Substitutions in an antibody Fv against a YCII-related protein

The target is a bacterial YCII-related domain-containing protein.

Target sequence: MPKYIAIGYGDQAGYDRTPQNIREAAHHHDASLKQRGVMMGIAETPIQVRNPNGSGVLTQTGPYLSSDLPIAGFSIMEAKDINEAIEFASKSPCAVAHGVIEIWPLKEQ

Starting Fv, numbered sequentially along each chain (H: marks heavy-chain residues, L: light-chain residues, and target residues have no prefix): VH: EVKLVESGGGLVQPGGSLSLSCAASGFTFSEFMMTWVRQPPGKALEWLALIESKYKGETTEYSASVKGRFTISRDNSQSILYLQMNALRAEDSATYYCTRSYIYRSFLAYWGQGTTLTVSS VL: DIQMTQSPASLSVSVGETVTITCRATKNVLGNLAWYQQKQGRSPQLLVYAANKLADGVPSRFSGSGSGTQFSLRINSLQSEDFGNYYCQHYFNPPATFGGGTKLEIK

A model of the two together, with the target as the first chain:
């Protein structure tokens, strides 16, 4: 079954503007996906890593890709196709709470 | 407005028990991980325990200093966080804080005023 | 468990000076470090998260830096309201331990 990487972006302000019943439905949706075996989690502050030519490790705090909203979380889901992946993502907290979900097809091999 | 109000502190003899509570308002309590932190008089902050949100199964984690003696729990219908403290020792004397993070985050953005426990004979 | 070592333990400085407080972790916490300010008799307040992001309402004279195991909090042009205690904390994984604190006193 095809796999997709879902990257959520969101902040407290967008979350607070979202009606409680909509937030709760989104949390129930995530809980049901997790029960079905979807790998998901909160993405805290990342670190960029470089080691050109293997000659020494360089690090930089923060995400490499810039966006108006911070990264909130990740999931790796299986879906029949992109339409089903969009449907799953559309019900997530970041999607409904004035945030964004990016869906990236995961090509194995 | 996020508001956290701790209560239940007092004077207890060594070996005794006490239960702390934290009344939460201004947010949907069940959606958030909650954390207890303490501070002995004149000393540093000490992380104690967390309990996950309702939607993450309310799983718990404890510091080694309190594991087995303290139990964190939550009542989502009343929006109350609890800390049951057993086998109290003098070193448990501290101000105890209830805390909450931002959504999608683990750092402690909101703090109550604290409630003070004194353990002495 | 990850331990946090904070230095200096105390600092006596005058208004208008620039100060730097450091924090070291025993293991790599990436950028998962927060700084808190606690004035005497009050609850802690978040200053910095993600090593270098200012919490809402925190003056720009505060800045955080570092990654991995070594972090700093810098206060430029110290103001009278900045005196108090400062704590670092990692939140990489539980237990999310704090540093020992730095007491910032008026000279």
């Amino acid at each position: 079954m095809p796999k997709y990487i879902a990257i959520g972006y969101g902040d407290q302000a967008g979350y607070d503007r979202t009606p409680q019943n909509i937030r709760e439905a989104a949390h129930h949706h995530d809980a049901s996906l997790k029960q079905r075996g979807v790998m998901m989690g909160i993405a805290e502050t990342p670190i960029q890593v470089r080691n050109p030519n293997g000659s020494g490790v360089l690090t930089q705090t923060g995400p490499y890709l810039s966006s108006d909203l911070p990264i909130a979380g990740f999931s790796i889901m299986e879906a029949k196709d992109i339409n089903e992946a969009i449907e799953f993502a559309s019900k997530s907290p970041c999607a409904v709470a004035h945030g964004v979900i990016e869906i990236w097809p995961l090509k194995e091999q | 407005e996020v508001k956290l109000v701790e209560s239940g502190g007092g004077l207890v003899q060594p070996g005794g028990s006490l239960s702390l509570s934290c009344a939460a308002s201004g947010f949907t309590f069940s959606e958030f991980m909650m954390t207890w932190v303490r501070q002995p008089p004149g000393k540093a902050l000490e992380w104690l325990a967390l309990i996950e949100s309702k939607y993450k199964g309310e799983t718990t984690e404890y510091s080694a200093s309190v594991k087995g003696r303290f139990t964190i729990s939550r009542d989502n219908s009343q929006s109350i966080l609890y800390l049951q403290m057993n086998a109290l020792r003098a070193e448990d004397s501290a101000t105890y804080y209830c805390t909450r993070s931002y959504i999608y985050r683990s750092f402690l953005a909101y703090w109550g005023q604290g409630t003070t426990l004194t353990v002495s004979s | 468990d990850i331990q946090m070592t904070q230095s200096p333990a105390s600092l006596s400085v005058s208004v208008g000076e620039t100060v730097t407080i450091t924090c070291r972790a025993t293991k790599n916490v990436l950028g998962n470090l927060a700084w808190y300010q606690q004035k005497q008799g009050r609850s802690p307040q978040l200053l910095v998260y993600a090593a270098n992001k200012l919490a809402d309402g925190v003056p720009s004279r505060f800045s955080g830096s570092g990654s991995g195991t070594q972090f700093s909090l810098r206060i430029n042009s110290l103001q009278s309201e900045d005196f108090g205690n400062y704590y670092c904390q990692h939140y990489f994984n539980p237990p999310a331990t704090f540093g020992g604190g730095t007491k910032l006193e008026i000279k």

All effects on binding described here, like the structures behind them, are computed predictions and not laboratory measurements.

1. H:Y104 in CDR-H3 rests against the target's G10, A72 and C94. What happens when H:Y104K replaces its ring with a flexible, positively charged chain? Prediction: Computed binding goes down sharply, and the starting Fv remains the parent sequence, the one on which the next mutant is built. No reliable bound arrangement emerges. Lysine probably suits these small, uncharged neighbours poorly, since it offers no flat surface and its charge is costly to bury.

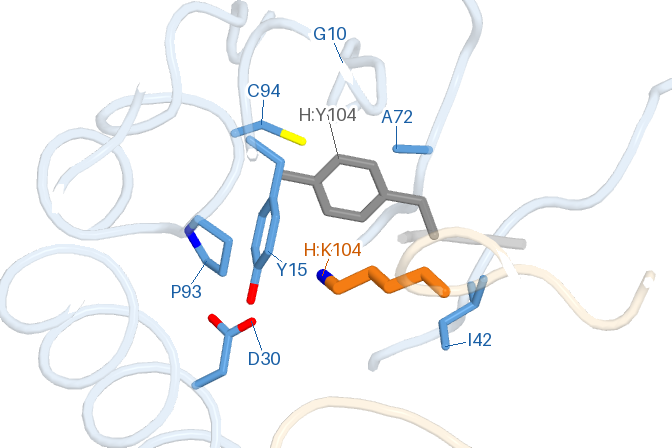
H:Y104K, with the old side chain in gray, the new one in orange and target residues, including G10, A72 and C94, in blue. Dashes in these pictures mark polar contacts in a single prediction; the text counts only contacts that most of the models share.

2. L:A51 in CDR-L2 only grazes T61. What does the much larger side chain of L:A51Y do there? Prediction: The mutant scores below the parent sequence and is set aside. Its placement on the target is uncertain, so it is only a guess that the position lacks room for a ring.

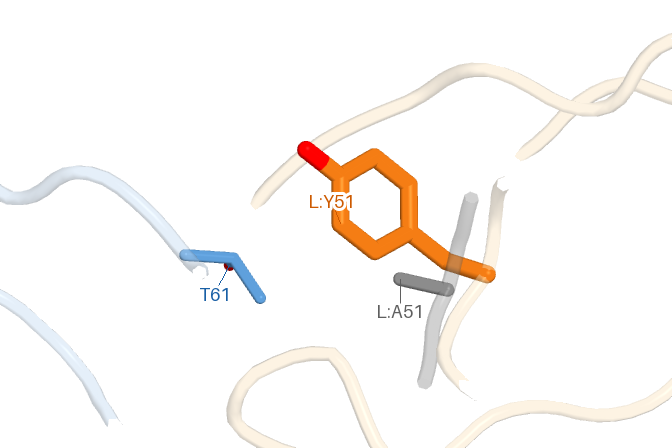
L:A51Y beside target T61.

3. H:T28 in CDR-H1 touches Q20 and hydrogen-bonds to R23, H:Y55 in CDR-H2 lies against H27 and H28, and H:Y104 meets G10, A72 and C94. How does H:T28F + H:Y55R + H:Y104W fare? Prediction: Predicted affinity is far lower, and the parent sequence stays. The complex cannot be modelled with confidence. Phenylalanine lacks threonine's hydroxyl and arginine lacks tyrosine's ring, but no single substitution can be blamed.

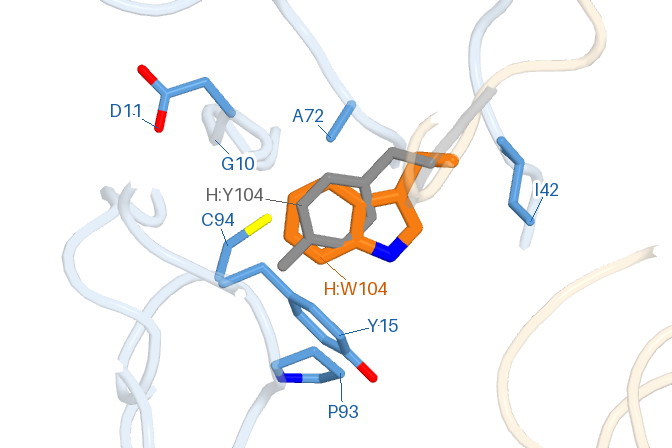
H:Y104W among target residues including G10, Y15, I42, A72 and C94.

4. H:Y55 contacts H27 and H28, while in CDR-H3, H:Y102 brushes Q12 and H:S106 hydrogen-bonds to E44 through both backbone and side chain. What follows from H:Y55F + H:Y102E + H:S106N? Prediction: The set is predicted to diminish binding and is not kept. There is no dependable structure to inspect. Asparagine may fit E44 less neatly than serine, though the lost tyrosine hydroxyl or the added negative charge could matter as much.

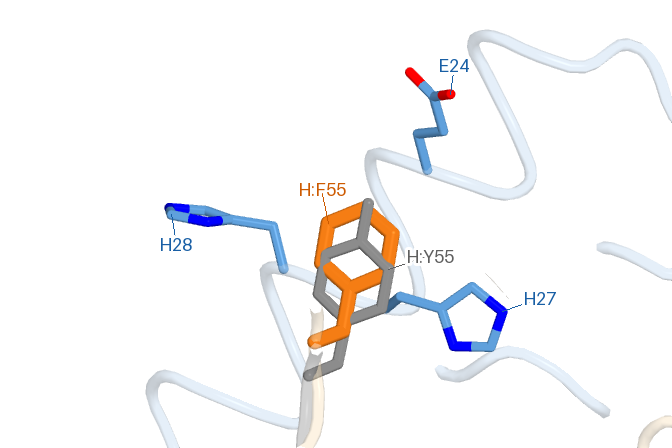
H:Y55F near target E24, H27 and H28.

5. Within CDR-H3, H:Y102 skims Q12, H:Y104 sits on G10, A72 and C94, and H:S106 holds the acidic E44. Does H:Y102A + H:Y104R + H:S106R help or hurt? Prediction: The mutant is far inferior by the score and is dropped. It finds no convincing position on the target. Arginine at H:104 may share lysine's difficulty in mutant 1, although the other two substitutions cloud the comparison.

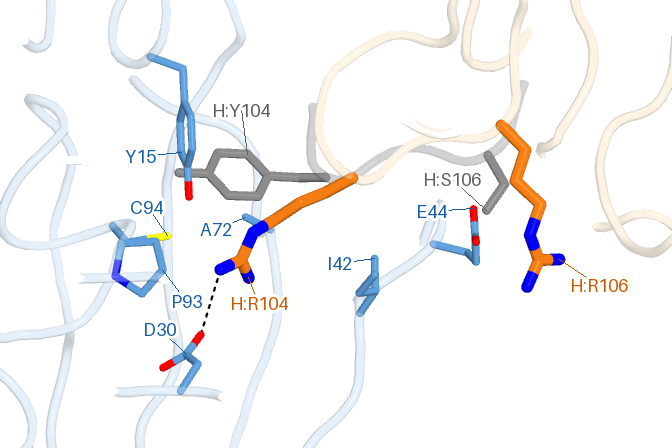
H:Y104R and H:S106R with target residues including E44, A72 and C94.

6. L:L30 in CDR-L1 leans on I47. Does it matter if L:L30I moves the side chain's branch point closer to the backbone? Prediction: Computed binding goes up, and L:L30I enters the parent sequence. Isoleucine still meets I47. Elsewhere, H:E31 gains packing against R23 and L:A50 loses its contact with T45. The more constrained side chain may sit better on this strand, but the contacts do not clearly explain the gain.

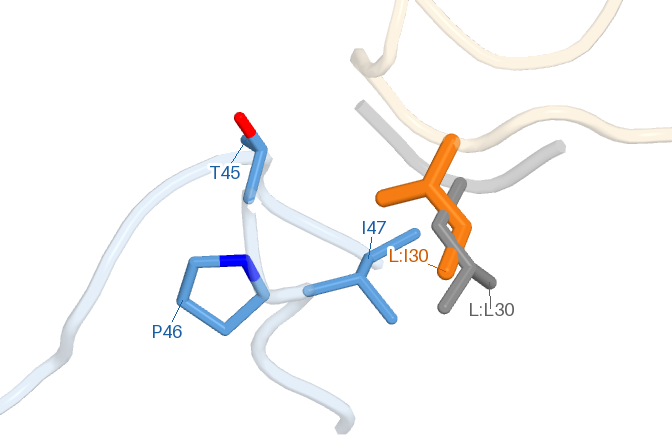
L:L30I alongside target T45, P46 and I47.

7. In the new parent sequence, H:Y104 touches G10, D11, A72 and C94. What does H:Y104W do alone? Prediction: Predicted affinity is essentially unchanged, so tyrosine stays. Tryptophan keeps those neighbours and also reaches Y15, I42 and P93. The site apparently accepts a larger aromatic ring without rewarding the extra contact. This suggests that the loss in mutant 3 involves its other substitutions.

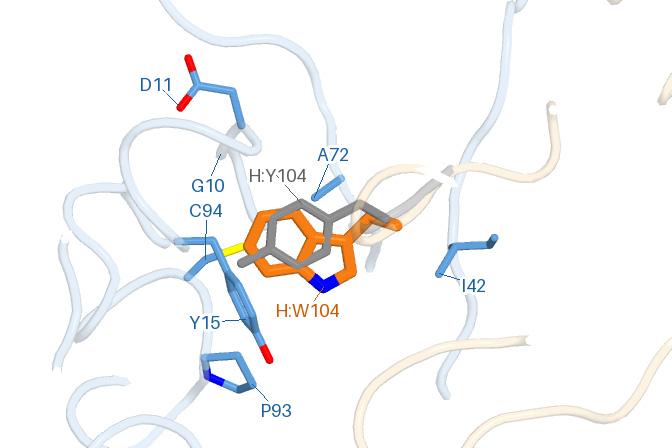
H:Y104W with target G10, D11, Y15, I42, A72, P93 and C94.

8. H:R105 in CDR-H3 hydrogen-bonds to the backbone of A43 and I71 and forms a salt bridge with E44. What is the effect of H:R105Y? Prediction: It is predicted to diminish binding greatly, and arginine is retained. No trustworthy complex results. The likely reason is that a neutral tyrosine can neither pair with E44 by charge nor donate hydrogen bonds in several directions as arginine does.

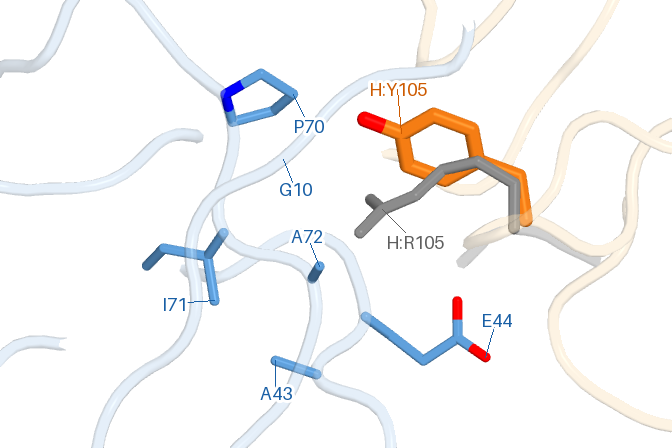
H:R105Y near target residues including A43, E44 and I71.

9. H:Y104 lies over G10, D11, A72 and C94. How does a different aromatic ring, H:Y104H, compare? Prediction: The mutant scores far below the parent sequence and is discarded, with its binding geometry unresolved. Histidine is smaller and more polar than tyrosine. Read together with lysine and tryptophan, it suggests that this site needs a broad, largely nonpolar face.

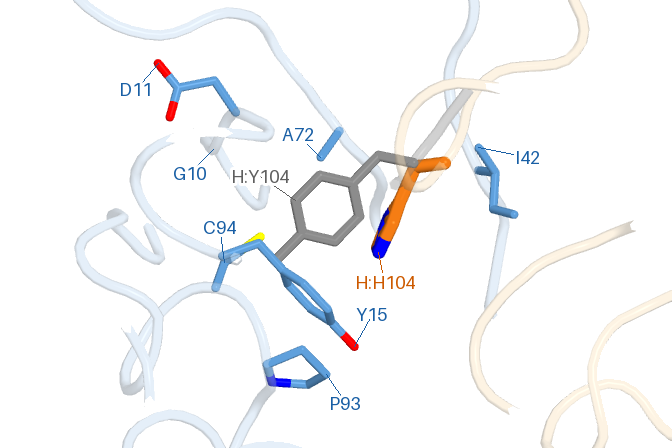
H:Y104H amid target residues including G10, D11, A72 and C94.

10. L:Y91 in CDR-L3 presses against E44. What happens when L:Y91F removes just its hydroxyl? Prediction: Computed binding goes down, so tyrosine remains. Phenylalanine makes no consistent target contact, and E44 loses both its salt bridge with H:R105 and its hydrogen bond to the H:S106 backbone. The hydroxyl may help position E44 for those heavy-chain partners.

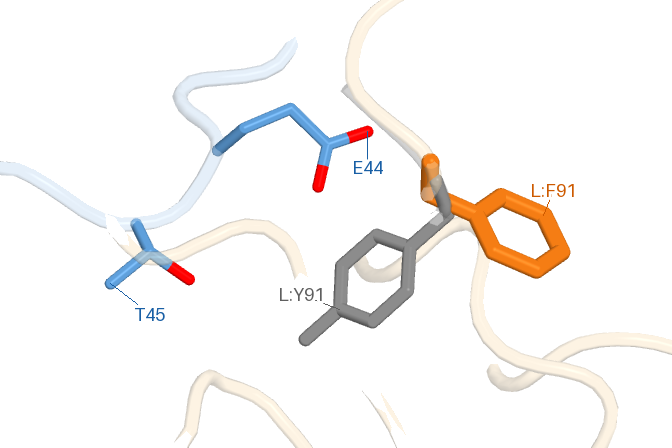
L:Y91F next to target E44 and T45.

11. H:E31 in CDR-H1 lies against Y15, R23 and H27, with a hydrogen bond to Y15 and a salt bridge to R23, but is also near the like-charged E24. H:Y55 touches H27 and H28, and L:Y91 touches E44. Where does H:E31W + H:Y55R + L:Y91H lead? Prediction: Predicted affinity is much lower, and the parent sequence stands. The new contacts cannot be established. Tryptophan cannot keep the salt bridge, and the two lost tyrosines may add to the cost.

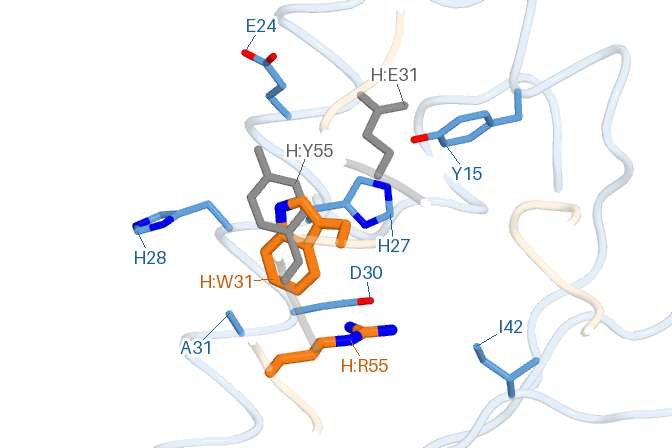
H:E31W and H:Y55R with target residues including Y15, E24, H27 and H28.

12. H:E31 engages Y15, R23 and H27, whereas H:Y102 hardly reaches Q12 and L:G31 in CDR-L1 only skirts T45 and T61. What comes of H:E31D + H:Y102L + L:G31P? Prediction: The mutant is inferior by the score and is not adopted. Aspartate keeps the hydrogen bond and salt bridge but no longer packs against R23 or H27. Leucine meets Q12, and proline meets T45 and I47. Meanwhile, E44 loses the same two bonds as in mutant 10, and L:N32 loses its hydrogen bond to the T45 backbone. The new packing plausibly fails to repay these losses.

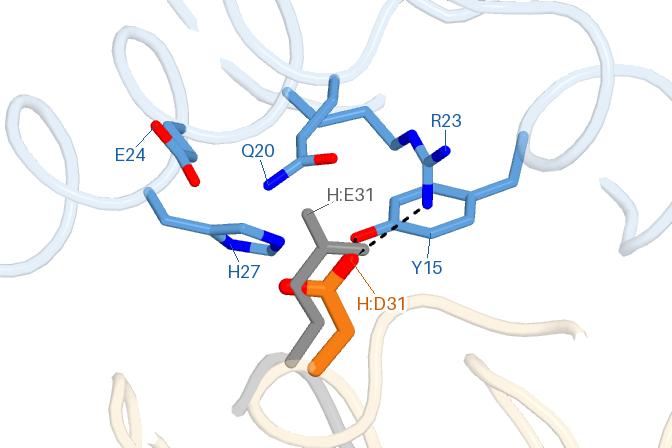
H:E31D facing target Y15, Q20, R23, E24 and H27.

13. H:T28 hydrogen-bonds to Q20 and R23, and H:S106 to E44. H:I103 in CDR-H3 nestles against Q12 and Y15, with its backbone bonded to Q12. How does the complex respond to H:T28N + H:I103F + H:S106D? Prediction: Computed binding goes down steeply, and none of the three is kept. The Fv has no well-defined placement. Aspartate may repel E44 and phenylalanine may crowd Q12 and Y15, but neither idea is tested separately.

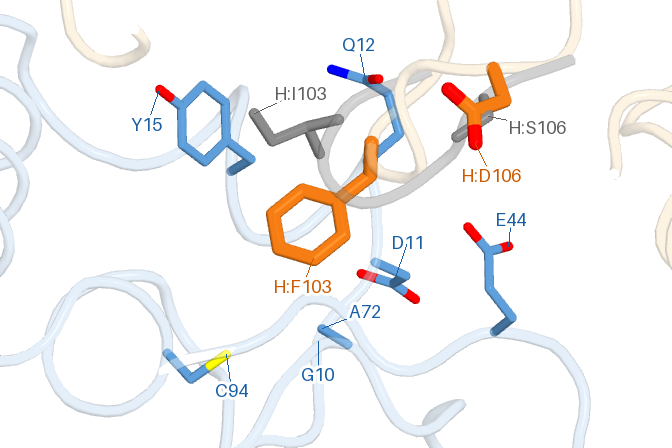
H:I103F and H:S106D with target residues including Q12, Y15 and E44.

14. H:K56 in CDR-H2 makes only glancing contact with I42, H:Y104 covers G10, D11, A72 and C94, and L:N32 in CDR-L1 hydrogen-bonds to the T45 backbone. What should we expect from H:K56D + H:Y104W + L:N32D? Prediction: The combination is predicted to boost binding, and all three join the parent sequence. H:D56 forms a salt bridge with K34, which also bonds to the H:Y55 backbone. Tryptophan again extends to Y15, I42 and P93. L:D32, though close to the negative E44, bonds to both backbone and side chain of T45, and the L:G31 backbone gains a bond to T45 too. Since tryptophan alone makes little difference, the new polar contacts are a likely source of the gain, but neither aspartate can be credited individually.

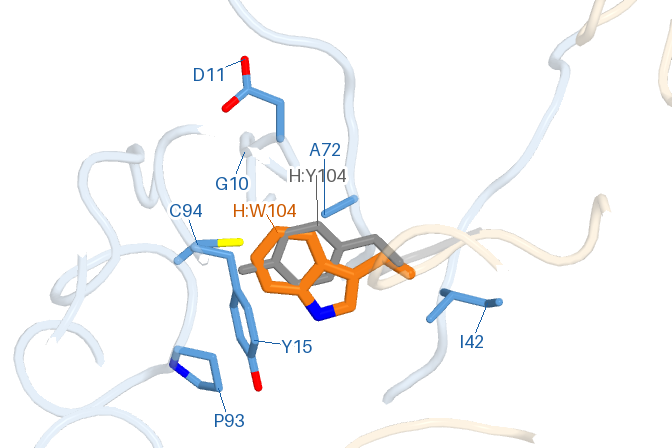
H:Y104W surrounded by target residues including Y15, I42, P93 and C94.

15. H:F32 in CDR-H1 rests on Y15. What changes when H:F32Y adds a hydroxyl? Prediction: The mutant scores above the parent sequence and replaces it. Tyrosine exchanges the Y15 contact for a hydrogen bond to Q12, while H:E31 loses its packing against R23 but keeps the salt bridge. Giving the Q12 amide a polar partner appears to outweigh the lost packing.

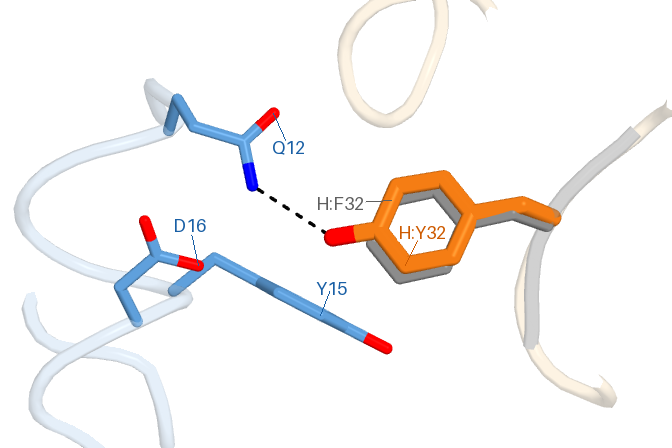
H:F32Y by target Q12, Y15 and D16.

16. H:Y55 now touches H27 and bonds to K34 through its backbone, H:R105 links A43, I71 and E44, and L:I30 lies on T45 and I47. How does H:Y55S + H:R105K + L:I30F turn out? Prediction: Predicted affinity is far lower, leaving the parent sequence in place. Serine preserves both contacts at H:55, and phenylalanine keeps only I47. Lysine bonds to the I71 backbone but loses A43 and E44. H:W104 also loses D11 and the H:S106 backbone releases E44, though H:E31 regains packing on R23. Positive charge alone may be no substitute for arginine's forked tip, but the other substitutions could share the blame.

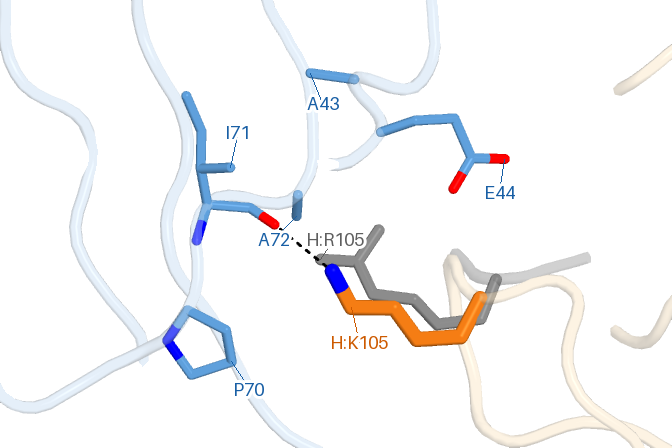
H:R105K with target A43, E44, P70, I71 and A72.

17. H:T28 hydrogen-bonds to R23, H:D56 pairs with K34, and L:I30 contacts T45 and I47. What does H:T28E + H:D56N + L:I30V bring? Prediction: Computed binding goes down, and the parent sequence is kept. Glutamate trades R23 for Q20 and, along with H:E31, lies near the acidic E24. Asparagine holds K34 by a hydrogen bond instead of a salt bridge, while valine keeps both neighbours. H:Y102 gains contact with Q12, but H:Y55 loses K34 and H:W104 loses I42. Less favorable charge pairing is a reasonable, unproven explanation.

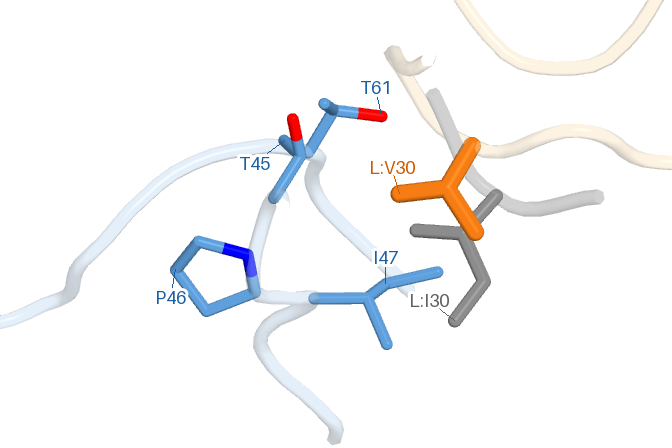
L:I30V near target T45, P46, I47 and T61.

The best design overall carries H:F32Y + H:K56D + H:Y104W + L:L30I + L:N32D. It scores far above the starting Fv, and its interface is predicted with moderate confidence.

Final sequence: VH: EVKLVESGGGLVQPGGSLSLSCAASGFTFSEYMMTWVRQPPGKALEWLALIESKYDGETTEYSASVKGRFTISRDNSQSILYLQMNALRAEDSATYYCTRSYIWRSFLAYWGQGTTLTVSS VL: DIQMTQSPASLSVSVGETVTITCRATKNVIGDLAWYQQKQGRSPQLLVYAANKLADGVPSRFSGSGSGTQFSLRINSLQSEDFGNYYCQHYFNPPATFGGGTKLEIK

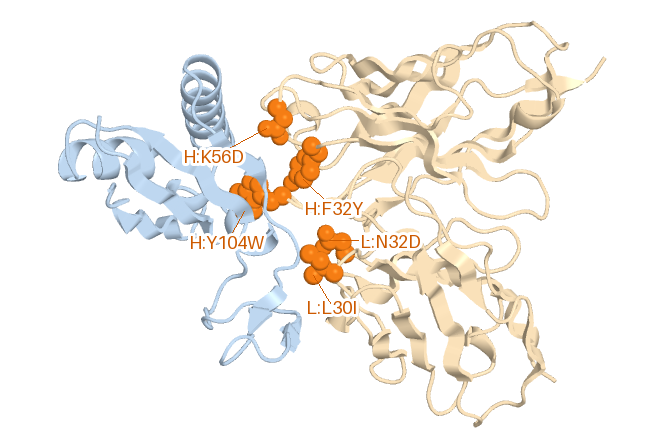
The whole final complex, with the target in pale blue, the binder in pale orange and side chains that differ from the start as orange spheres.

What, then, does this target want from a binder? The predictions favor an interface built on CDR-H3, with tyrosine or tryptophan at H:104 against G10, A72 and C94, and arginine at H:105 reaching E44 and the backbone of A43 and I71. Serine at H:106 and tyrosine at L:91 complete the network around E44.

Around this core, they favor isoleucine at L:30 against I47 and tyrosine at H:32 for Q12. Aspartates at H:56 and L:32, facing K34 and T45, are supported only as part of a combination. H:T28, H:E31, H:Y55 and H:I103 cover the helical surface bearing Q12, Y15, R23 and H27, though none is tested alone.

The predictions argue against lysine or histidine at H:104, replacing H:R105, removing the L:Y91 hydroxyl and putting tyrosine at L:51. More tentatively, they disfavor extra negative charge near E24, and new packing that comes at the expense of the bonds to E44.